The surface that this binder covers is made largely of loops, bordered by helices and strands. It belongs to a polymerase nucleotidyl transferase domain-containing protein from Verrucomicrobiota, and the binder is a helical minibinder of 63 residues. All structures here are models, and each change's effect on binding is computed rather than measured.

Target sequence: MQLKDHIPVAYARRLAHSIGRYLKDRYGATKVLLFGSLTLGAYNPDFSDIDVYFEGVREELVASAMADCRRNFGERDSMGRKRIDYVQAEHLAPEQRDRISKVGEEI

Starting binder: MSEAERRQALREVMRFFGARNRRQLRIVLKTMQDPEKARKLKLYFGPEQFEKMLAVVEEEVAQ

Co-folded model of the target and the binder:
């Protein structure tokens, strides 16, 4: 439930894929992308976030999906810093969705 | 660049890289100065936005 302060790239990417599978299988997400510094080679394991974009979860289920993801995969490290950022596509402006969609890695 | 624009660029850097303090921004500065990573970041943000972000990080770590 709580993440370590140091999150290596390989672990971060495995965790992101586990989150993507979970959201698709359990909550019907139609698209889940990894994006941000991790996908651009600009990630620092000691403080960078894991950015996860998800699309297609029914709105009434989103709060439950986020609670389950935080429970099963974590969100904060031992210093209380948020290290996983869950971004719901339906709340983004269209240009933000387009930017992420063009460069995001499917998970 | 205005003070508001500078603050906005710095917030964008801190959010994108996950940096929360000046020590971490020093590490970010080294990343942004790496030629291979700078090239990728310029492609993603555009050269103008990248240079604004670099300038505000340089200013912030110099304090």

In the starting model, the binder's first helix lays Phe16 against target Gly36, Ser37 and Leu40. Its second helix sets Gln24, Ile27 and Val28 against target Phe47, and its third places Tyr44 on target Leu40, Arg99 and Val103. Every swap is in the binder, and each mutant is built from and compared with the current lead, the best design so far.

## Mutant 1: Ile27Leu

Ile27, in the second helix, rests against target Phe47. With Ile27Leu, predicted affinity is lower, and the swap is dropped. Leucine still meets the ring, and binder Lys37 now packs against target Gly41, so the contacts do not explain the loss. Moving the side chain's branch farther from the backbone may spoil the fit.

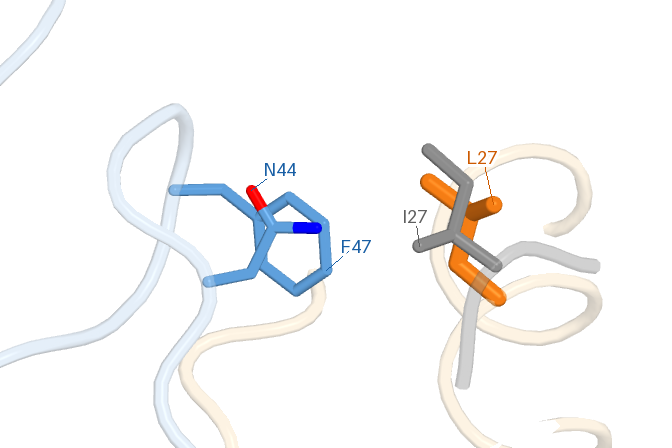
Ile27Leu beside target Asn44 and Phe47, with the old side chain gray, the new one orange and target residues blue. In every panel, a dashed line is a polar contact in that particular model; the text counts only contacts that most of the models share.

## Mutant 2: Glu58Lys

Glu58, in the fourth helix, has no lasting contact with the target. Glu58Lys leaves predicted affinity about the same and is not kept. Lysine finds no partner either, which probably explains why the charge reversal matters so little.

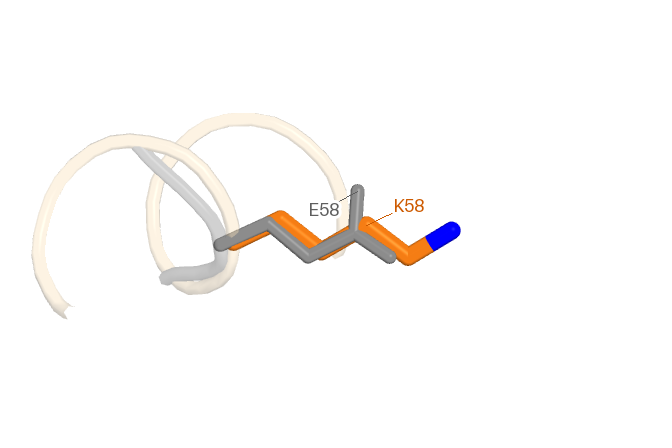
Glu58Lys, with no target residue near enough to draw.

## Mutant 3: Phe17His + Lys37Arg + Lys40Arg

Phe17, in the first helix, lies against target Ala42 and hydrogen-bonds through its backbone to target Ser48. In the third helix, Lys37 and Lys40 only graze target Gly41 and Leu40, respectively.

The combination is expected to preserve affinity, and the starting design remains the current lead. His17 keeps the backbone bond but loses Ala42, while Arg37 hydrogen-bonds to the Gly41 backbone and Arg40 settles against Leu40. The gains and the loss may cancel.

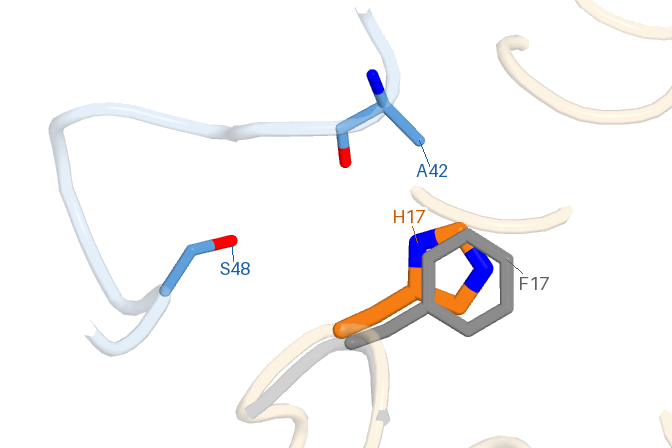
Phe17His with target Ala42 and Ser48.

## Mutant 4: Lys37Arg + Lys40Arg + Leu43Glu

The same two lysines, which brush target Gly41 and Leu40, are swapped along with Leu43, a third-helix residue with no steady target contact. This mutant is predicted to bind more tightly and becomes the current lead.

Arg37 packs against Gly41 and hydrogen-bonds to its backbone. Arg40 lies along Leu40 and bonds to the backbone of target Thr39, while Glu43 stays clear. Arginine's long reach and guanidinium donors suit exposed backbone carbonyls, a plausible source of the gain, although no single swap can be credited.

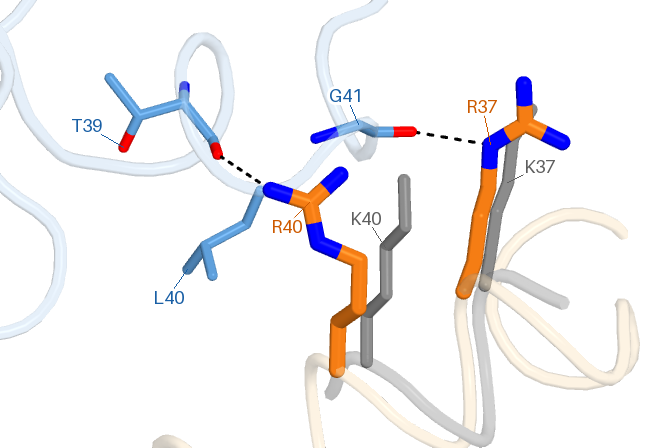
Lys40Arg and Lys37Arg beside target Thr39, Leu40 and Gly41.

## Mutant 5: Glu58Lys

Glu58 is still out of contact in the current lead. Repeating Glu58Lys brings no appreciable predicted change, so glutamate stays. Lysine again has no partner, suggesting that the target is indifferent to this charge.

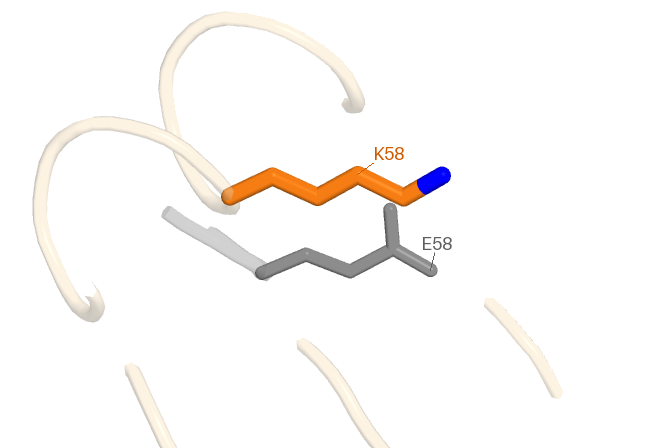
Glu58Lys, with no target residue within drawing distance.

## Mutant 6: Arg40Tyr

Arg40 bonds to the backbone of target Thr39 and packs against Leu40. Arg40Tyr is expected to reduce affinity sharply and is discarded. Tyrosine loses the hydrogen bond and scarcely reaches Leu40. Its rigid ring probably cannot follow the surface as a flexible arginine does.

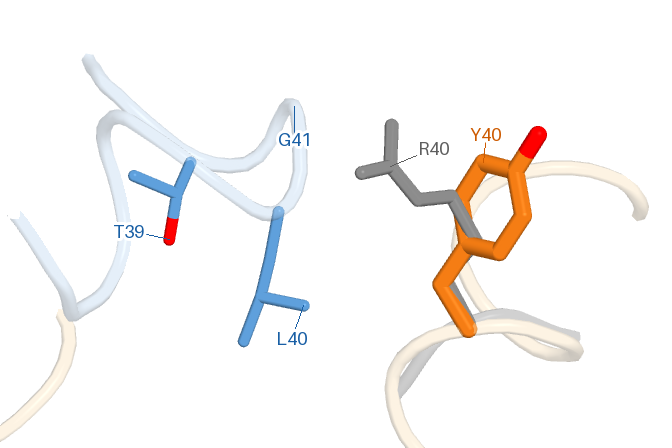
Arg40Tyr near target Thr39, Leu40 and Gly41.

## Mutant 7: Arg15Ile + Gly18Ile + Arg37His

Arg15, in the first helix, forms a salt bridge with target Asp85. Gly18, in the following loop, skims target Phe47 and Ser48, and Arg37 packs against and bonds to target Gly41.

The result is a large predicted loss, and none of the swaps is kept. The binder cannot be placed reliably, so its new contacts are unknown. Removing a charge, crowding a glycine site or shortening a hydrogen-bond donor could each be responsible.

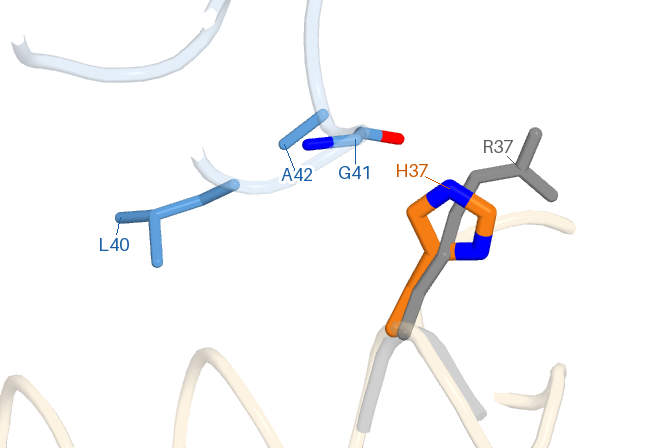
Arg37His near target Leu40, Gly41 and Ala42, with the mutant overlaid on the earlier design's pose.

## Mutant 8: Ile27Val

Ile27 continues to lean on target Phe47. With Ile27Val, predicted affinity holds about level, and isoleucine is retained. Valine also packs against the ring. Unlike leucine, both residues branch at the beta carbon, so shape may matter more here than size.

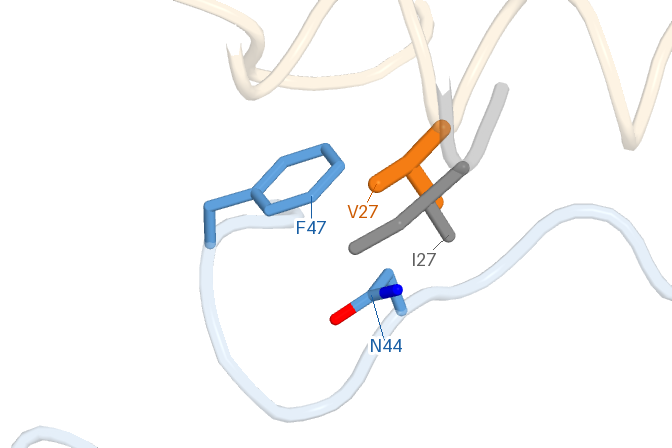
Ile27Val beside target Asn44 and Phe47.

## Mutant 9: Arg20Tyr

Arg20, in the loop after the first helix, lies against target Arg81, bringing like charges together. Arg20Tyr gives a predicted loss and is set aside. Tyrosine makes no steady contact, and the salt bridge from binder Arg15 to target Asp85 also disappears. Arginines can stack despite their charge, and the lost contacts apparently outweigh any relief from repulsion.

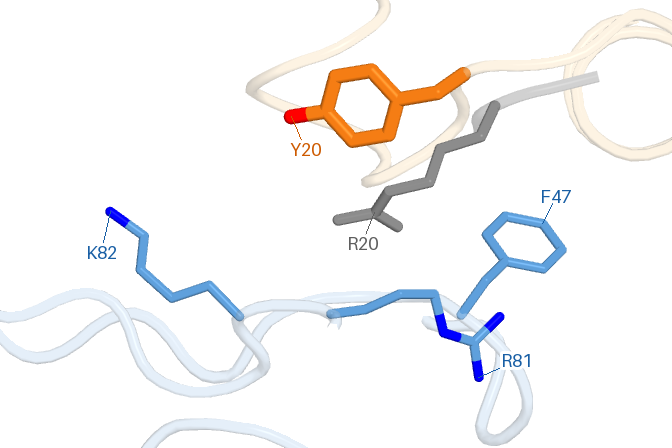
Arg20Tyr with target Phe47, Arg81 and Lys82.

## Mutant 10: Phe17Leu

Phe17 covers target Ala42 and makes its backbone bond to Ser48. The Phe17Leu mutant is predicted to bind far more weakly and is rejected. No dependable bound arrangement emerges. Since leucine is also hydrophobic, the site probably needs the size or flatness of a ring, which histidine partly preserves.

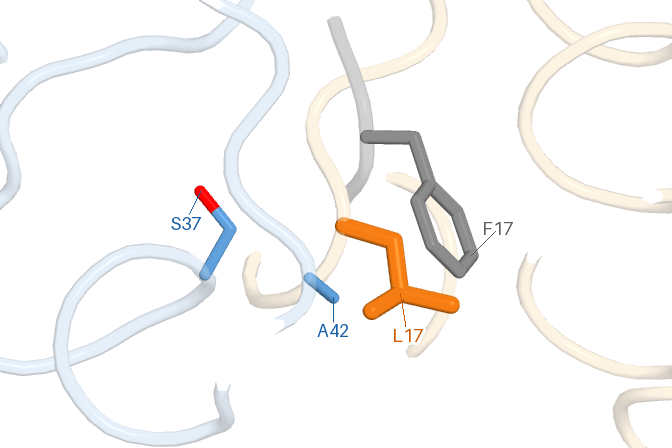
Phe17Leu near target Ser37 and Ala42.

## Mutant 11: Val13Ala

Val13, in the first helix, makes no steady target contact. Val13Ala is expected to enhance affinity and joins the current lead. Alanine is equally detached, so the contacts offer no explanation. Its greater helix propensity may steady the segment carrying Arg15, Phe16 and Phe17.

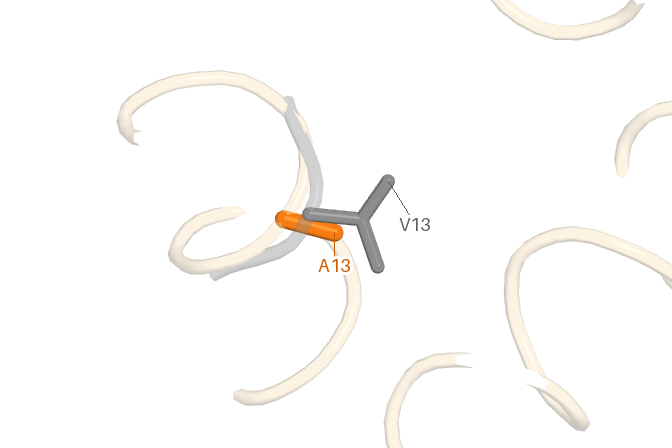
Val13Ala, with no target residue close enough to show.

## Mutant 12: Thr31Ile

Thr31, in the second helix, sits against target Ala42. Thr31Ile is roughly neutral for predicted affinity and is not adopted. Isoleucine makes the same contact, so the hydroxyl seems dispensable and extra hydrophobic bulk unrewarded.

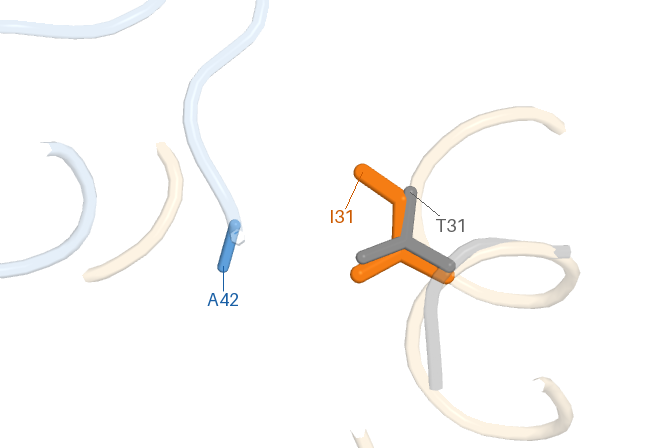
Thr31Ile beside target Ala42.

## Mutant 13: Gln8Ala + Phe17His + Gln49Ser

Gln8, in the first helix, and Gln49, in the fourth, have no lasting target contacts, whereas Phe17 engages target Ala42 and Ser48. Predicted affinity is lower, and the current lead stands. Ala8 and Ser49 remain detached, and His17 keeps only the backbone bond to Ser48. Lost packing against Ala42 is a likely cause, though the other swaps may contribute.

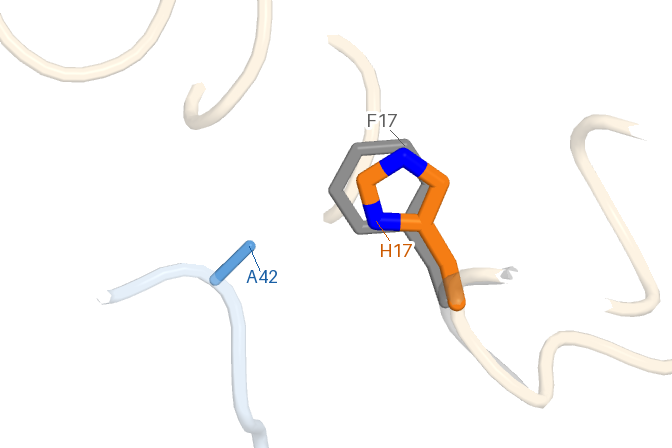
Phe17His beside target Ala42.

## Mutant 14: Glu36Lys

Glu36, in the third helix, does not steadily touch the target. Glu36Lys is predicted to bind about as well and is not carried forward. Lysine gains no contact, so charge seems unimportant even this close to binder Arg37.

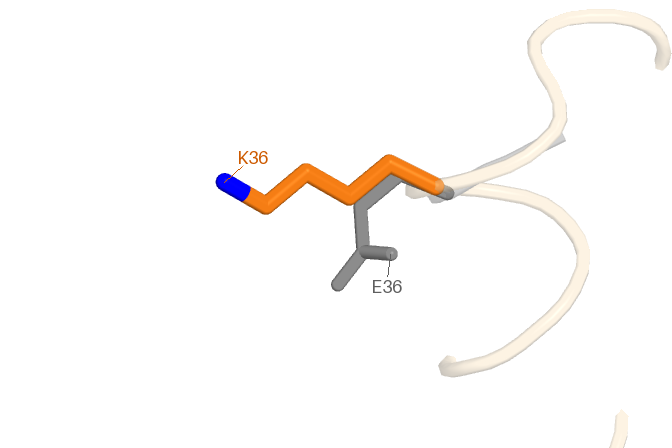
Glu36Lys, with no target residue near enough to appear.

## Mutant 15: Arg20Tyr

In the current lead, Arg20 lies against target Arg81 and also hydrogen-bonds to the backbones of target Phe47 and Lys82. Arg20Tyr is again expected to reduce affinity, so arginine stays. Tyrosine keeps none of these contacts, probably because one hydroxyl on a stiff ring cannot bridge separate loops as a guanidinium group can.

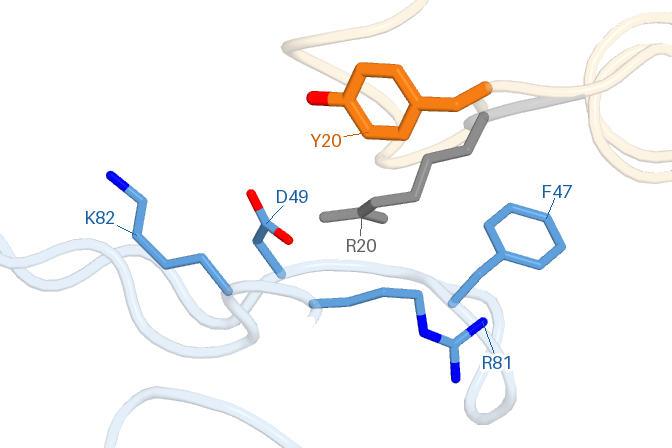
Arg20Tyr among target Phe47, Asp49, Arg81 and Lys82.

## Mutant 16: Phe17His + Ile27Val + Leu41Met

Phe17 engages target Ala42 and Ser48, Ile27 meets target Phe47, and Leu41, in the third helix, lightly touches target Leu40 and Ala42. Together the swaps give a predicted loss and are dropped.

His17 retains its backbone bond but again loses Ala42, Val27 keeps Phe47, and Met41 grazes only Ala42. Ile27Val was neutral alone in an earlier lead, so suspicion falls on the other swaps, whose effects cannot be separated.

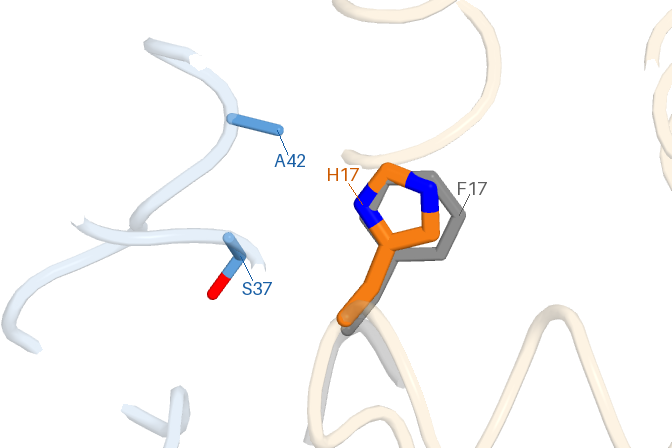
Phe17His near target Ser37 and Ala42.

## Mutant 17: Lys30Pro

Lys30, in the second helix, has no steady target partner. Lys30Pro brings a predicted gain and becomes the current lead. Proline makes no steady contact either, but binder Arg15 gains a salt bridge to target Asp51 and packs against Asp85. Proline restricts the backbone and often bends helices, so it may alter how the binder sits, though the link to Arg15 is uncertain.

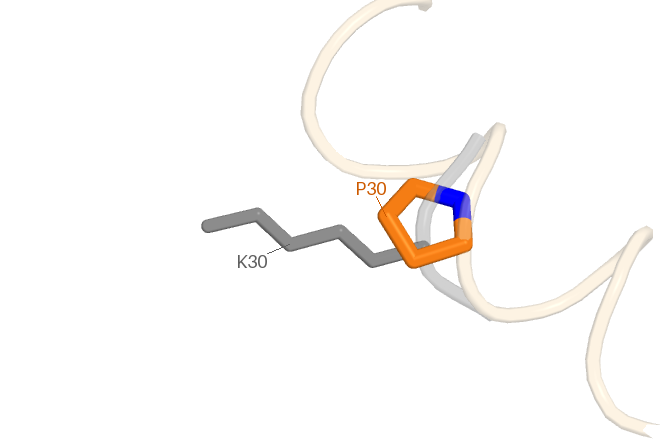
Lys30Pro, with no target residue close enough to draw.

## What the target wants from a binder

The best design carries Val13Ala + Lys30Pro + Lys37Arg + Lys40Arg + Leu43Glu. Its interface is modelled with confidence, and its predicted affinity is far higher than that of the starting binder.

Final binder: MSEAERRQALREAMRFFGARNRRQLRIVLPTMQDPERARRLKEYFGPEQFEKMLAVVEEEVAQ

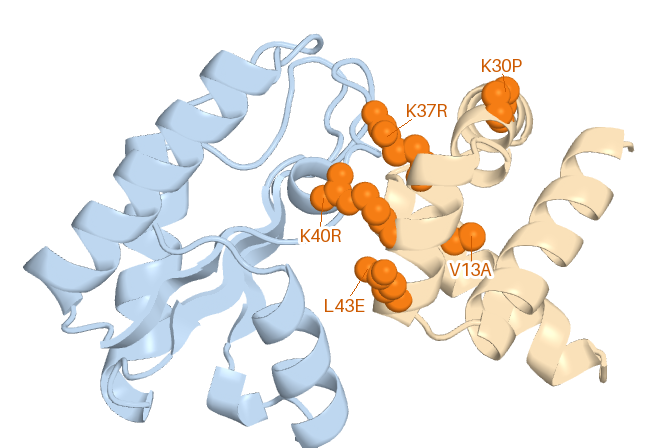
The whole final complex, with the target pale blue, the binder pale orange and side chains that differ from the start as orange spheres.

The predictions favor a nonpolar center over the target segment from Gly36 to Ala42, supplied by binder Phe16 and Phe17, with Thr31 alongside. Binder Tyr44 extends the packing to target Arg99 and Val103, although neither it nor Phe16 was varied. Target Phe47 is met by binder Gln24, Val28 and, preferably, a beta-branched residue at position 27.

Around this center, the models favor arginines. Binder Arg15 pairs with target Asp51 and Asp85, while Arg20 pairs with target Asp49 and bonds to the Phe47 and Lys82 backbones. Binder Arg37 and Arg40 reach the backbones of target Gly41 and Thr39, and binder Glu12 adds a salt bridge to target Arg99. Away from the contacts, Ala13 and Pro30 are favored, while charge reversals at 36 and 58 make little predicted difference.

The predictions argue against leucine at binder positions 17 and 27, tyrosine at 20 and 40, and the combination Arg15Ile + Gly18Ile + Arg37His. Less firmly, they also disfavor histidine at 17, which gives up the packing against target Ala42.